Scientist: The target is an acetyltransferase (GNAT) family protein from Micrococcales.

Target sequence: MAAASASDSFFMRDLARRAYAIYVERIGKEPAPMTFDYAAIAASGDALLAWSDDQLVGMLITRLEDAALHIHNLAVSPDVQDLGLGSALLIEAEQLARRAGRDELGLYTNEAMLDNLTFYRRRGYQETHRNIEDGFRRVYFIKRLEPAT

Starting minibinder: SPPAVEVAVEVRLTRGGRRLEPFRFRLESSNPGDAFKLLRKAHKRVYRELERQGFDAAKVEVDMDVERSPRGYPVYILRFRAEN

Co-folded model of the target and the binder:
């Protein structure tokens, strides 16, 4: 895992476009991560990147909030058959939350992204509510972290 | 060994509304599997220069096209633009 720099923004945008392309038909428009301002995100240092050689294969974008760490985006390349990379990025997010003094993570994902719903539920995330925002049907999740053992 | 992949870079800069002299460079490799390596090197080199010249990295624009060389290998064309 490596912190993003401004020079990585093109590759982050490319990854998001590849990772979310399959959902465009299901949702009827580009999911929000396909249109994020990756130049600003990369320059802010709020992203962690996973590289395989020189190919970007995963990214984690977080925002620290008053009560929780928010997972803004967790994306894995569809070209990489590494079922553990998504879990590794999520573990990294949980460790970031602990280091920042937060015992809670939050996120939302689109209701049509069924694999995402299953992925988070299997990892201890619980649905809190659903909402329609900006034309997207969102499912909200929360996880409270256990004390370190 | 002959080239098998190439990245061609053009950087156009504007300062105070005035266009500066564009700069260009090329990277190449005899290994066709090096495309991502060259692209990543090109981006790092451009952003290092832009920072040195005081441009805001969050406002840099880039486009990419792909062409074929006369010998048939891919040439990635990167066009960067920045202003301050």
């Amino acid at each position: 895992m490596a912190a993003a720099s401004a020079s990585d923004s093109f590759f982050m945008r490319d990854l998001a476009r590849r990772a979310y392309a399959i959902y465009v038909e299901r949702i009827g428009k580009e999911p929000a991560p396909m249109t994020f301002d990756y130049a600003a995100i990369a320059a802010s240092g709020d992203a962690l990147l996973a590289w395989s050689d020189d190919q970007l294969v995963g990214m984690l974008i977080t925002r620290l909030e008053d009560a929780a760490l928010h997972i803004h985006n967790l994306a894995v390349s569809p070209d990489v058959q590494d079922l553990g990379l998504g879990s590794a990025l999520l573990i990294e997010a949980e460790q970031l939350a602990r280091r920042a003094g937060r015992d809670e993570l939050g996120l939302y994902t689109n209701e049509a992204m069924l694999d995402n719903l299953t992925f988070y539920r299997r990892r201890g995330y619980q649905e809190t509510h659903r909402n329609i925002e900006d034309g997207f049907r969102r499912v909200y999740f929360i996880k409270r972290l256990e004390p370190a053992t | 060994s002959p080239p098998a992949v190439e990245v061609a870079v053009e950087v156009r800069l504007t300062r105070g509304g005035r266009r500066l002299e564009p700069f260009r460079f090329r990277l190449e490799s005899s290994n066709p599997g090096d495309a991502f390596k060259l692209l990543r090197k090109a981006h790092k080199r451009v952003y290092r220069e832009l920072e040195r010249q005081g441009f805001d990295a969050a406002k840099v624009e880039v486009d990419m096209d792909v062409e074929r060389s006369p010998r048939g290998y891919p040439v990635y064309i990167l066009r960067f633009r920045a202003e301050n």

Colleague: All structures and binding changes here are computed, not measured.

Scientist: Does the binder variant K37Y+R40Y+H43D+Y47H weaken or strengthen association with the target?

Colleague: It is predicted to weaken it greatly. In the parent sequence, binder R40 lies against target W51 and forms a salt bridge with target D54, while binder H43 meets target F10 and F11. Removing that bridge and putting a carboxylate beside aromatic rings could both hurt, though the variant has no reliable pose to confirm it.

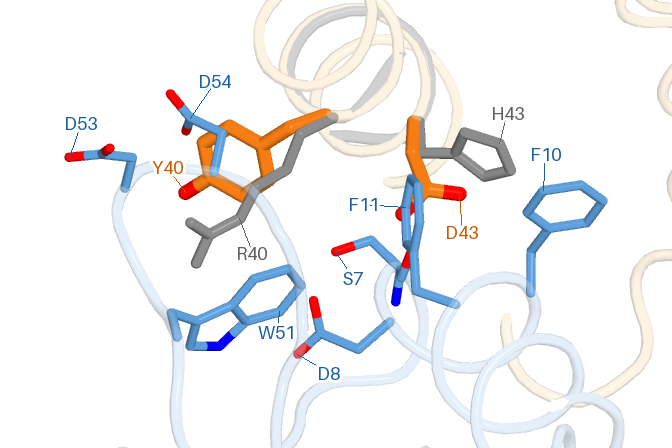
R40Y and H43D are overlaid on the parent pose near target F10, F11, W51 and D54, with old side chains gray, new ones orange and target residues blue. In every panel, a dashed line is a polar contact in that particular model; the discussion ignores those that don't recur across predictions.

Scientist: After F36R+K37L+Y47K+M64L, does the binder attach better?

Colleague: No, it is expected to attach far less well, with no settled placement. Binder F36 originally rests on target D54 and Q55, and binder Y47 on target A6 and S7. Trading both rings for flexible, charged chains may sacrifice packing along the helix.

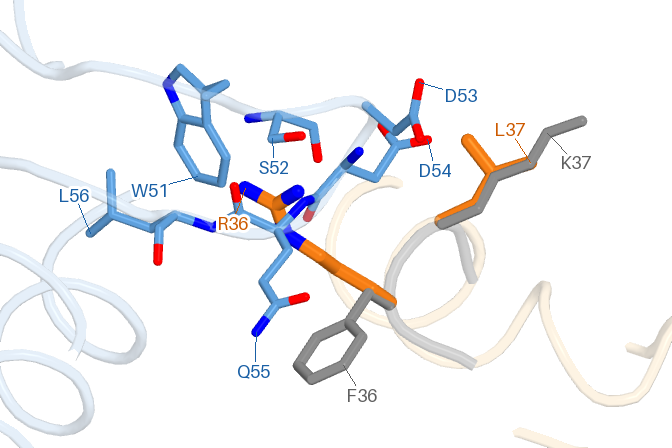
F36R and K37L are overlaid on the parent pose near target D54 and Q55.

Scientist: Does F36M+R40K+H43A+V62S compromise binding relative to the parent sequence?

Colleague: Yes, severely in the model, which cannot place it confidently. Lysine keeps the charge of binder R40 but lacks its flat guanidinium group, and serine puts a hydroxyl where binder V62 meets target F10. Either could contribute.

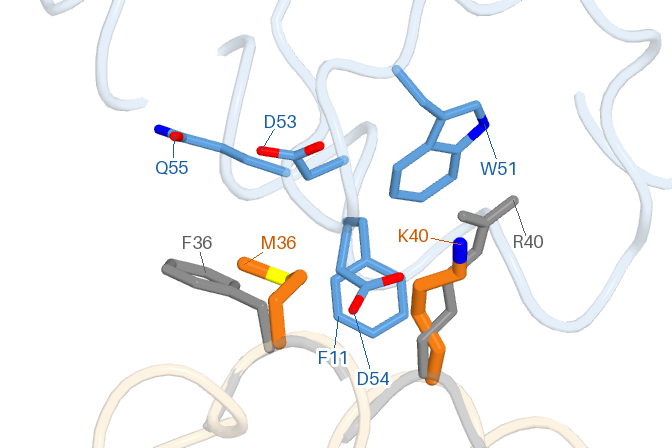
R40K and F36M appear with target W51, D54 and Q55.

Scientist: Should L39I+R40M+K44V+M64E go into affinity maturation?

Colleague: No; predicted binding falls sharply and the pose becomes uncertain. Methionine cannot keep the salt bridge to target D54, and glutamate brings a negative charge to the strand position facing target F10.

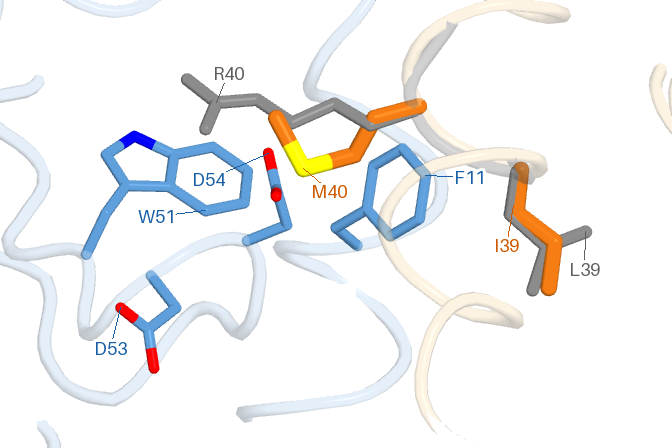
R40M and L39I are overlaid on the parent pose near target F11, W51 and D54.

Scientist: What happens to binding in the K41E+H43A+Y47F variant?

Colleague: It is predicted to go down. Binder A43 still touches target F11 but loses the histidine's contact with target F10, a possible cause. Binder F47 keeps the tyrosine's partners, and position 41 has no steady contact either way. A backbone hydrogen bond appears from binder V62 to target R13, apparently without compensating.

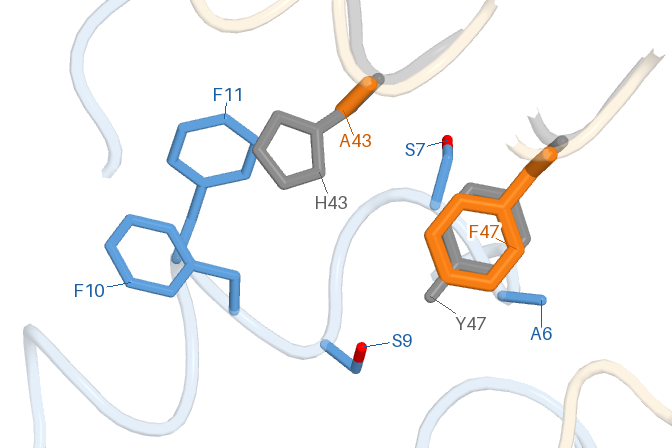
Y47F and H43A appear with target A6, S7, F10 and F11.

Scientist: Does F36L+K44E+Y47Q weaken or strengthen association?

Colleague: It weakens the modelled association greatly, leaving no dependable pose. Binder K44 only grazes target S7 in the parent, so losing the aromatic packing at binder positions 36 and 47 seems the likelier explanation.

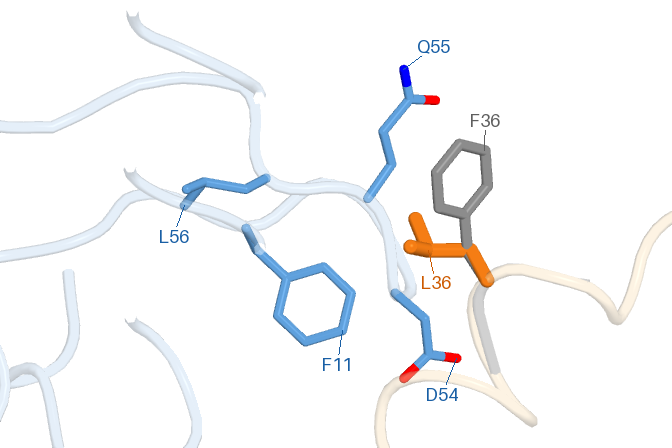
F36L is overlaid on the parent pose near target D54 and Q55.

Scientist: Could you say whether the binder attaches better after F36H+K41E+Y47F+A57P?

Colleague: Yes, it is predicted to attach better, and this becomes the parent sequence. Binder P57 sits against target A6, which alanine only brushed, and may stiffen its loop. Binder H36 keeps a ring against target D54 and Q55, perhaps suiting those polar neighbours better. K41E and Y47F also occur in an earlier, poorer variant, so no single substitution earns the credit.

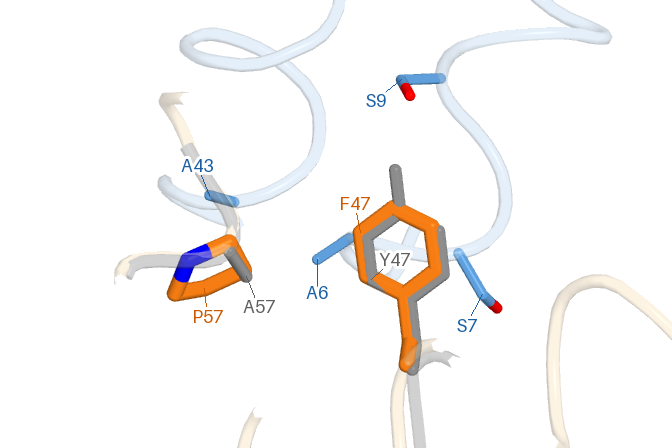
Y47F and A57P appear with target A6 and S7.

Scientist: Does H36Y+H43V+V62M compromise binding relative to this new parent?

Colleague: Yes, computed binding drops steeply, with no trustworthy pose. Larger side chains might crowd target D54, Q55 and F10, and the branched valine replacing binder H43 is generally less suited to a helix.

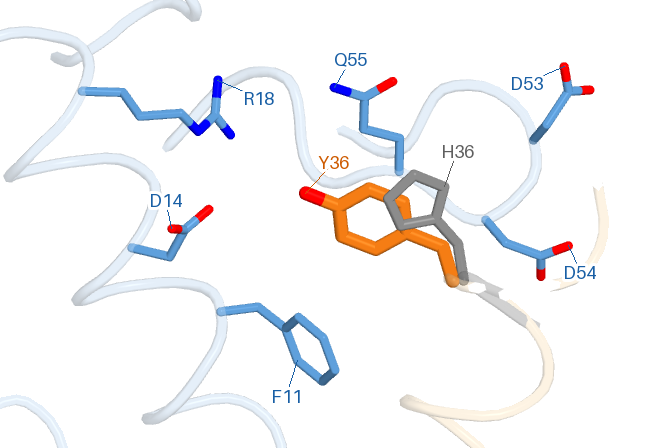
H36Y appears with target F11, D54 and Q55.

Scientist: Should L39F+R40E+H43F go into affinity maturation?

Colleague: No; it is expected to undermine binding badly, and its placement is unresolved. Binder R40 in the parent touches target F11 and W51 while pairing with D54. Glutamate would turn that attraction into repulsion, and the phenylalanines may crowd target F11.

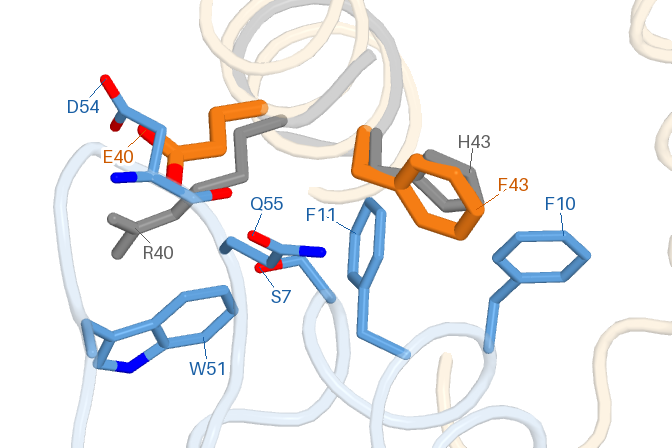
H43F and R40E are overlaid on the parent pose near target F10, F11 and D54.

Scientist: What happens to binding with L39Y+R40H+F47V+M64R?

Colleague: It likely goes far down, and the model finds no convincing pose. Histidine is shorter than arginine and mostly neutral, so it probably pairs poorly with target D54. Valine also offers target A6 and S7 less surface than a ring.

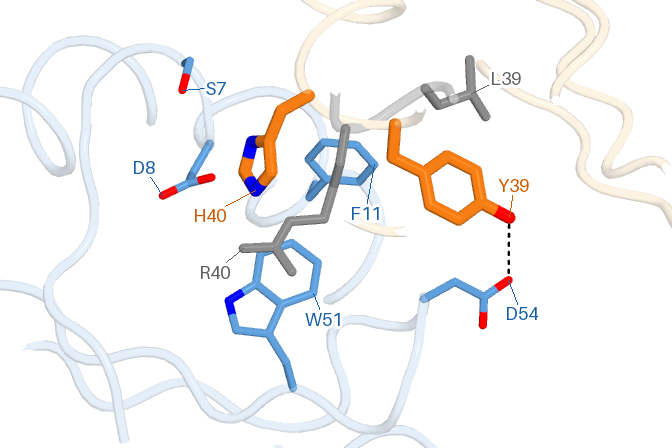
R40H and L39Y appear with target F11, W51 and D54.

Scientist: Does K37R+R40M+K44R+P57R weaken or strengthen association?

Colleague: It weakens it substantially in the prediction, with no clear docking position. The side chain bridging to target D54 is gone, as is the proline against target A6. Arginines elsewhere apparently cannot make up for this, suggesting that placement matters more than overall charge.

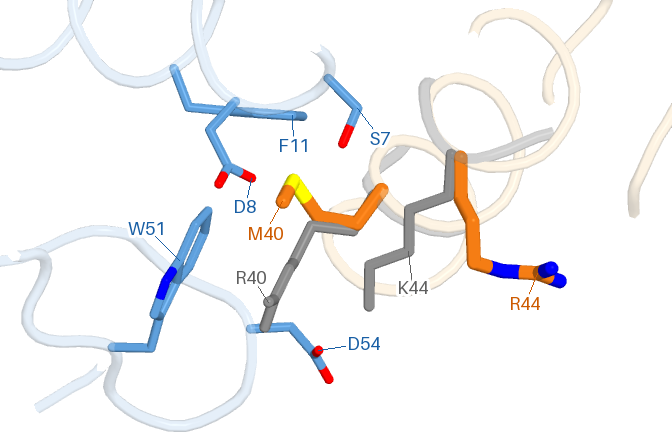
R40M and K44R are overlaid on the parent pose near target S7, W51 and D54.

Scientist: After R12T+H43A+V46A+M64K, does the binder attach better?

Colleague: Yes, modelled attachment improves, and all four substitutions enter the parent sequence. Binder K64 keeps the contact with target F10, plausibly through its hydrocarbon stem. Binder A43 again retains target F11 and loses F10, while binder positions 12 and 46 make no steady contact. The contacts don't explain the gain, but H43A is evidently acceptable in this combination.

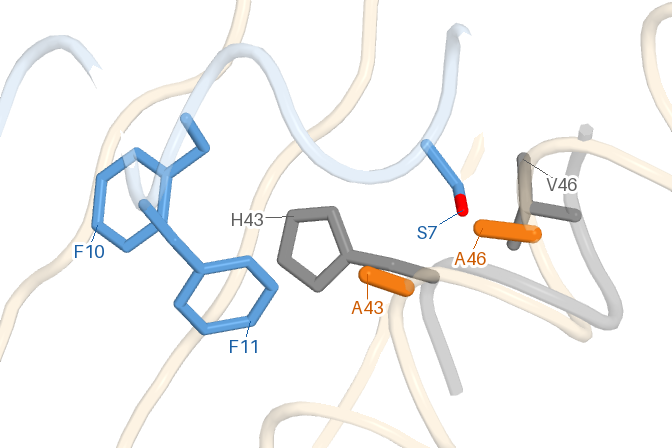
H43A and V46A appear with target S7, F10 and F11.

Scientist: Does H36D+R40V+P57D compromise binding relative to that parent?

Colleague: Yes, the predicted loss is large and the pose unreliable. Aspartate at binder position 36 would face target D54 just as valine removes the neighbouring positive charge. The proline that meets target A6 is lost too.

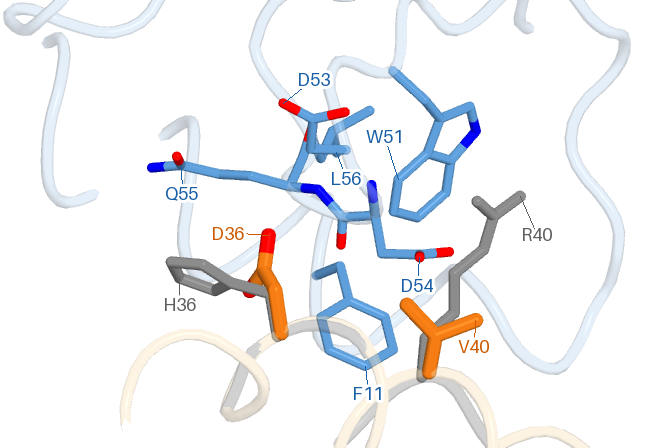
H36D and R40V are overlaid on the parent pose near target W51, D54 and Q55.

Scientist: Should L39F+R40L+F47I go into affinity maturation?

Colleague: No; computed binding is much poorer, without a well-defined pose. Leucine might cover target F11 and W51 but cannot pair with D54. The other substitutions reshape side chains that rest on target F11, A6 and S7.

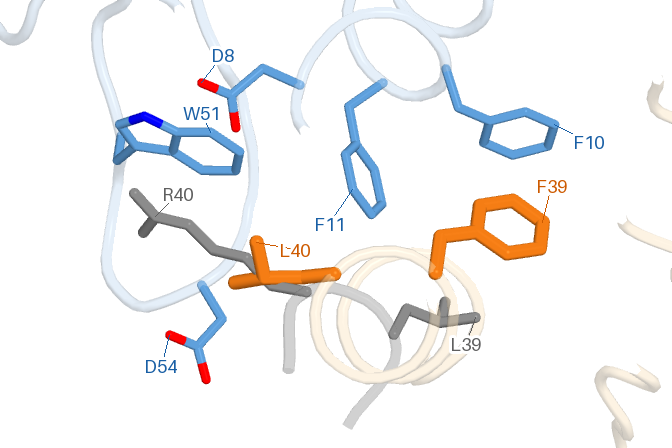
R40L and L39F appear with target F11, W51 and D54.

Scientist: What happens to binding in the L39E+P57L+L78Q variant?

Colleague: It is expected to fall a long way, despite added contacts. Binder Q78 and F80 now lie against target F10, binder K64 forms a salt bridge with target D14, and binder L57 still meets target A6. However, binder E39 puts a charge against target F11 where leucine was. Burying polar groups may cost more than the new contacts return.

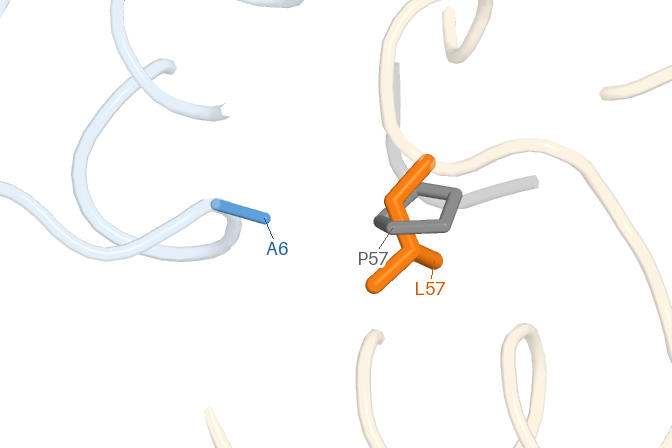
P57L appears with target A6.

Scientist: Does V9A+R48A+Q53R weaken or strengthen association?

Colleague: It strengthens the predicted association, and this becomes the parent sequence. None of these binder positions steadily touches the target before or after, so contacts offer no explanation. An effect on the binder's own fold is possible.

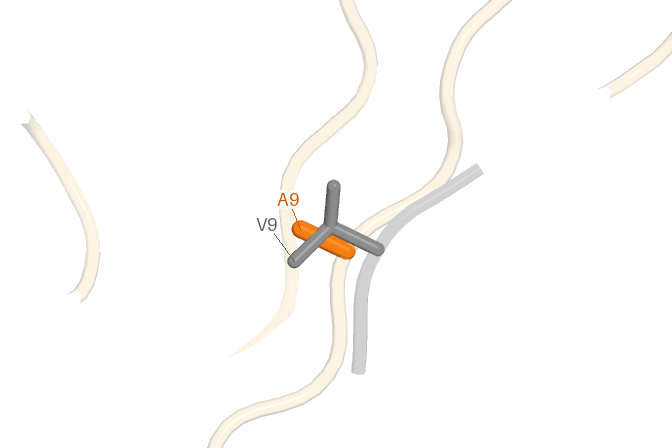
V9A appears with no target residue close enough to draw.

Scientist: Could you say whether the binder attaches better after H36K+K37Y+A43S?

Colleague: No, modelled attachment is about as before, so the parent sequence stays. Binder K36 adds a hydrogen bond to target Q55, binder S43 adds one to the backbone of target S7, and binder Y37 keeps the contact with target D54. The new bonds may merely replace bonds to water.

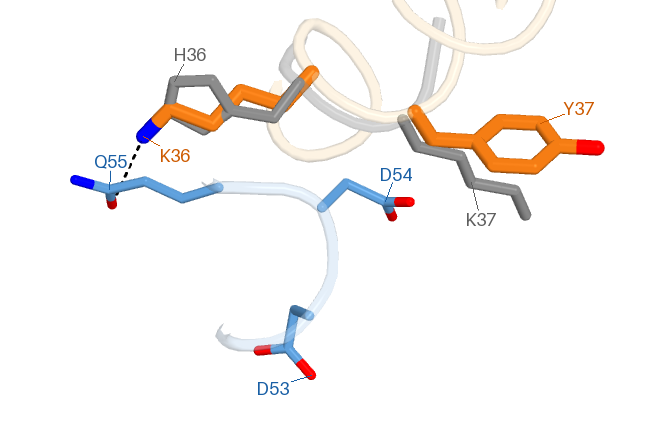
H36K and K37Y appear with target D53, D54 and Q55.

Scientist: Which design is best overall?

Colleague: The one carrying V9A+R12T+F36H+K41E+H43A+V46A+Y47F+R48A+Q53R+A57P+M64K. It is predicted to bind far better than the starting design, with a confidently modelled interface.

Final sequence: SPPAVEVAAEVTLTRGGRRLEPFRFRLESSNPGDAHKLLREAAKRAFAELERRGFDPAKVEVDKDVERSPRGYPVYILRFRAEN

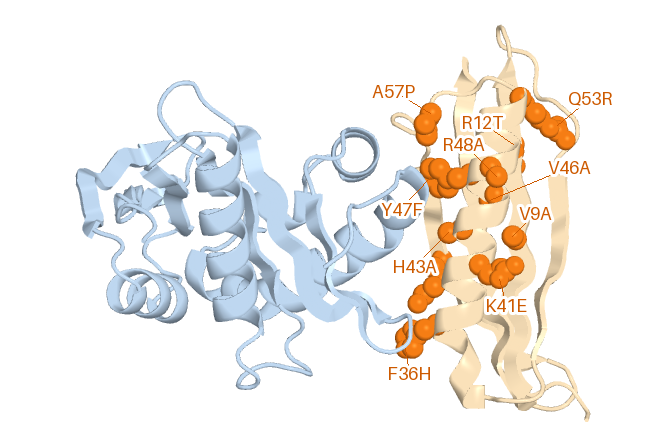
The final complex shows the target in pale blue and the binder in pale orange, with side chains that differ from the start as orange spheres.

Scientist: What does this target want from a binder?

Colleague: The predictions favor arginine at binder position 40, lying against target F11 and W51 and pairing with D54. Every variant replacing it fares far worse, even with lysine, although each also carries other substitutions.

Around the target's aromatic pair, they favor binder L39 and a small residue at 43 against F11, and binder V62 and a long chain at 64, lysine or methionine, against F10. Target A6 and S7 suit phenylalanine or tyrosine at binder position 47, with binder P57 also covering A6. Near target D54 and Q55 there is some freedom: binder H36 with K37 does about as well as K36 with Y37.

The predictions argue against acidic residues at binder positions 36, 39 and 40, bulky rings at 39 and non-aromatic residues at 47, though these trends all come from combined substitutions. Extra hydrogen bonds or salt bridges alone do not ensure better predicted binding.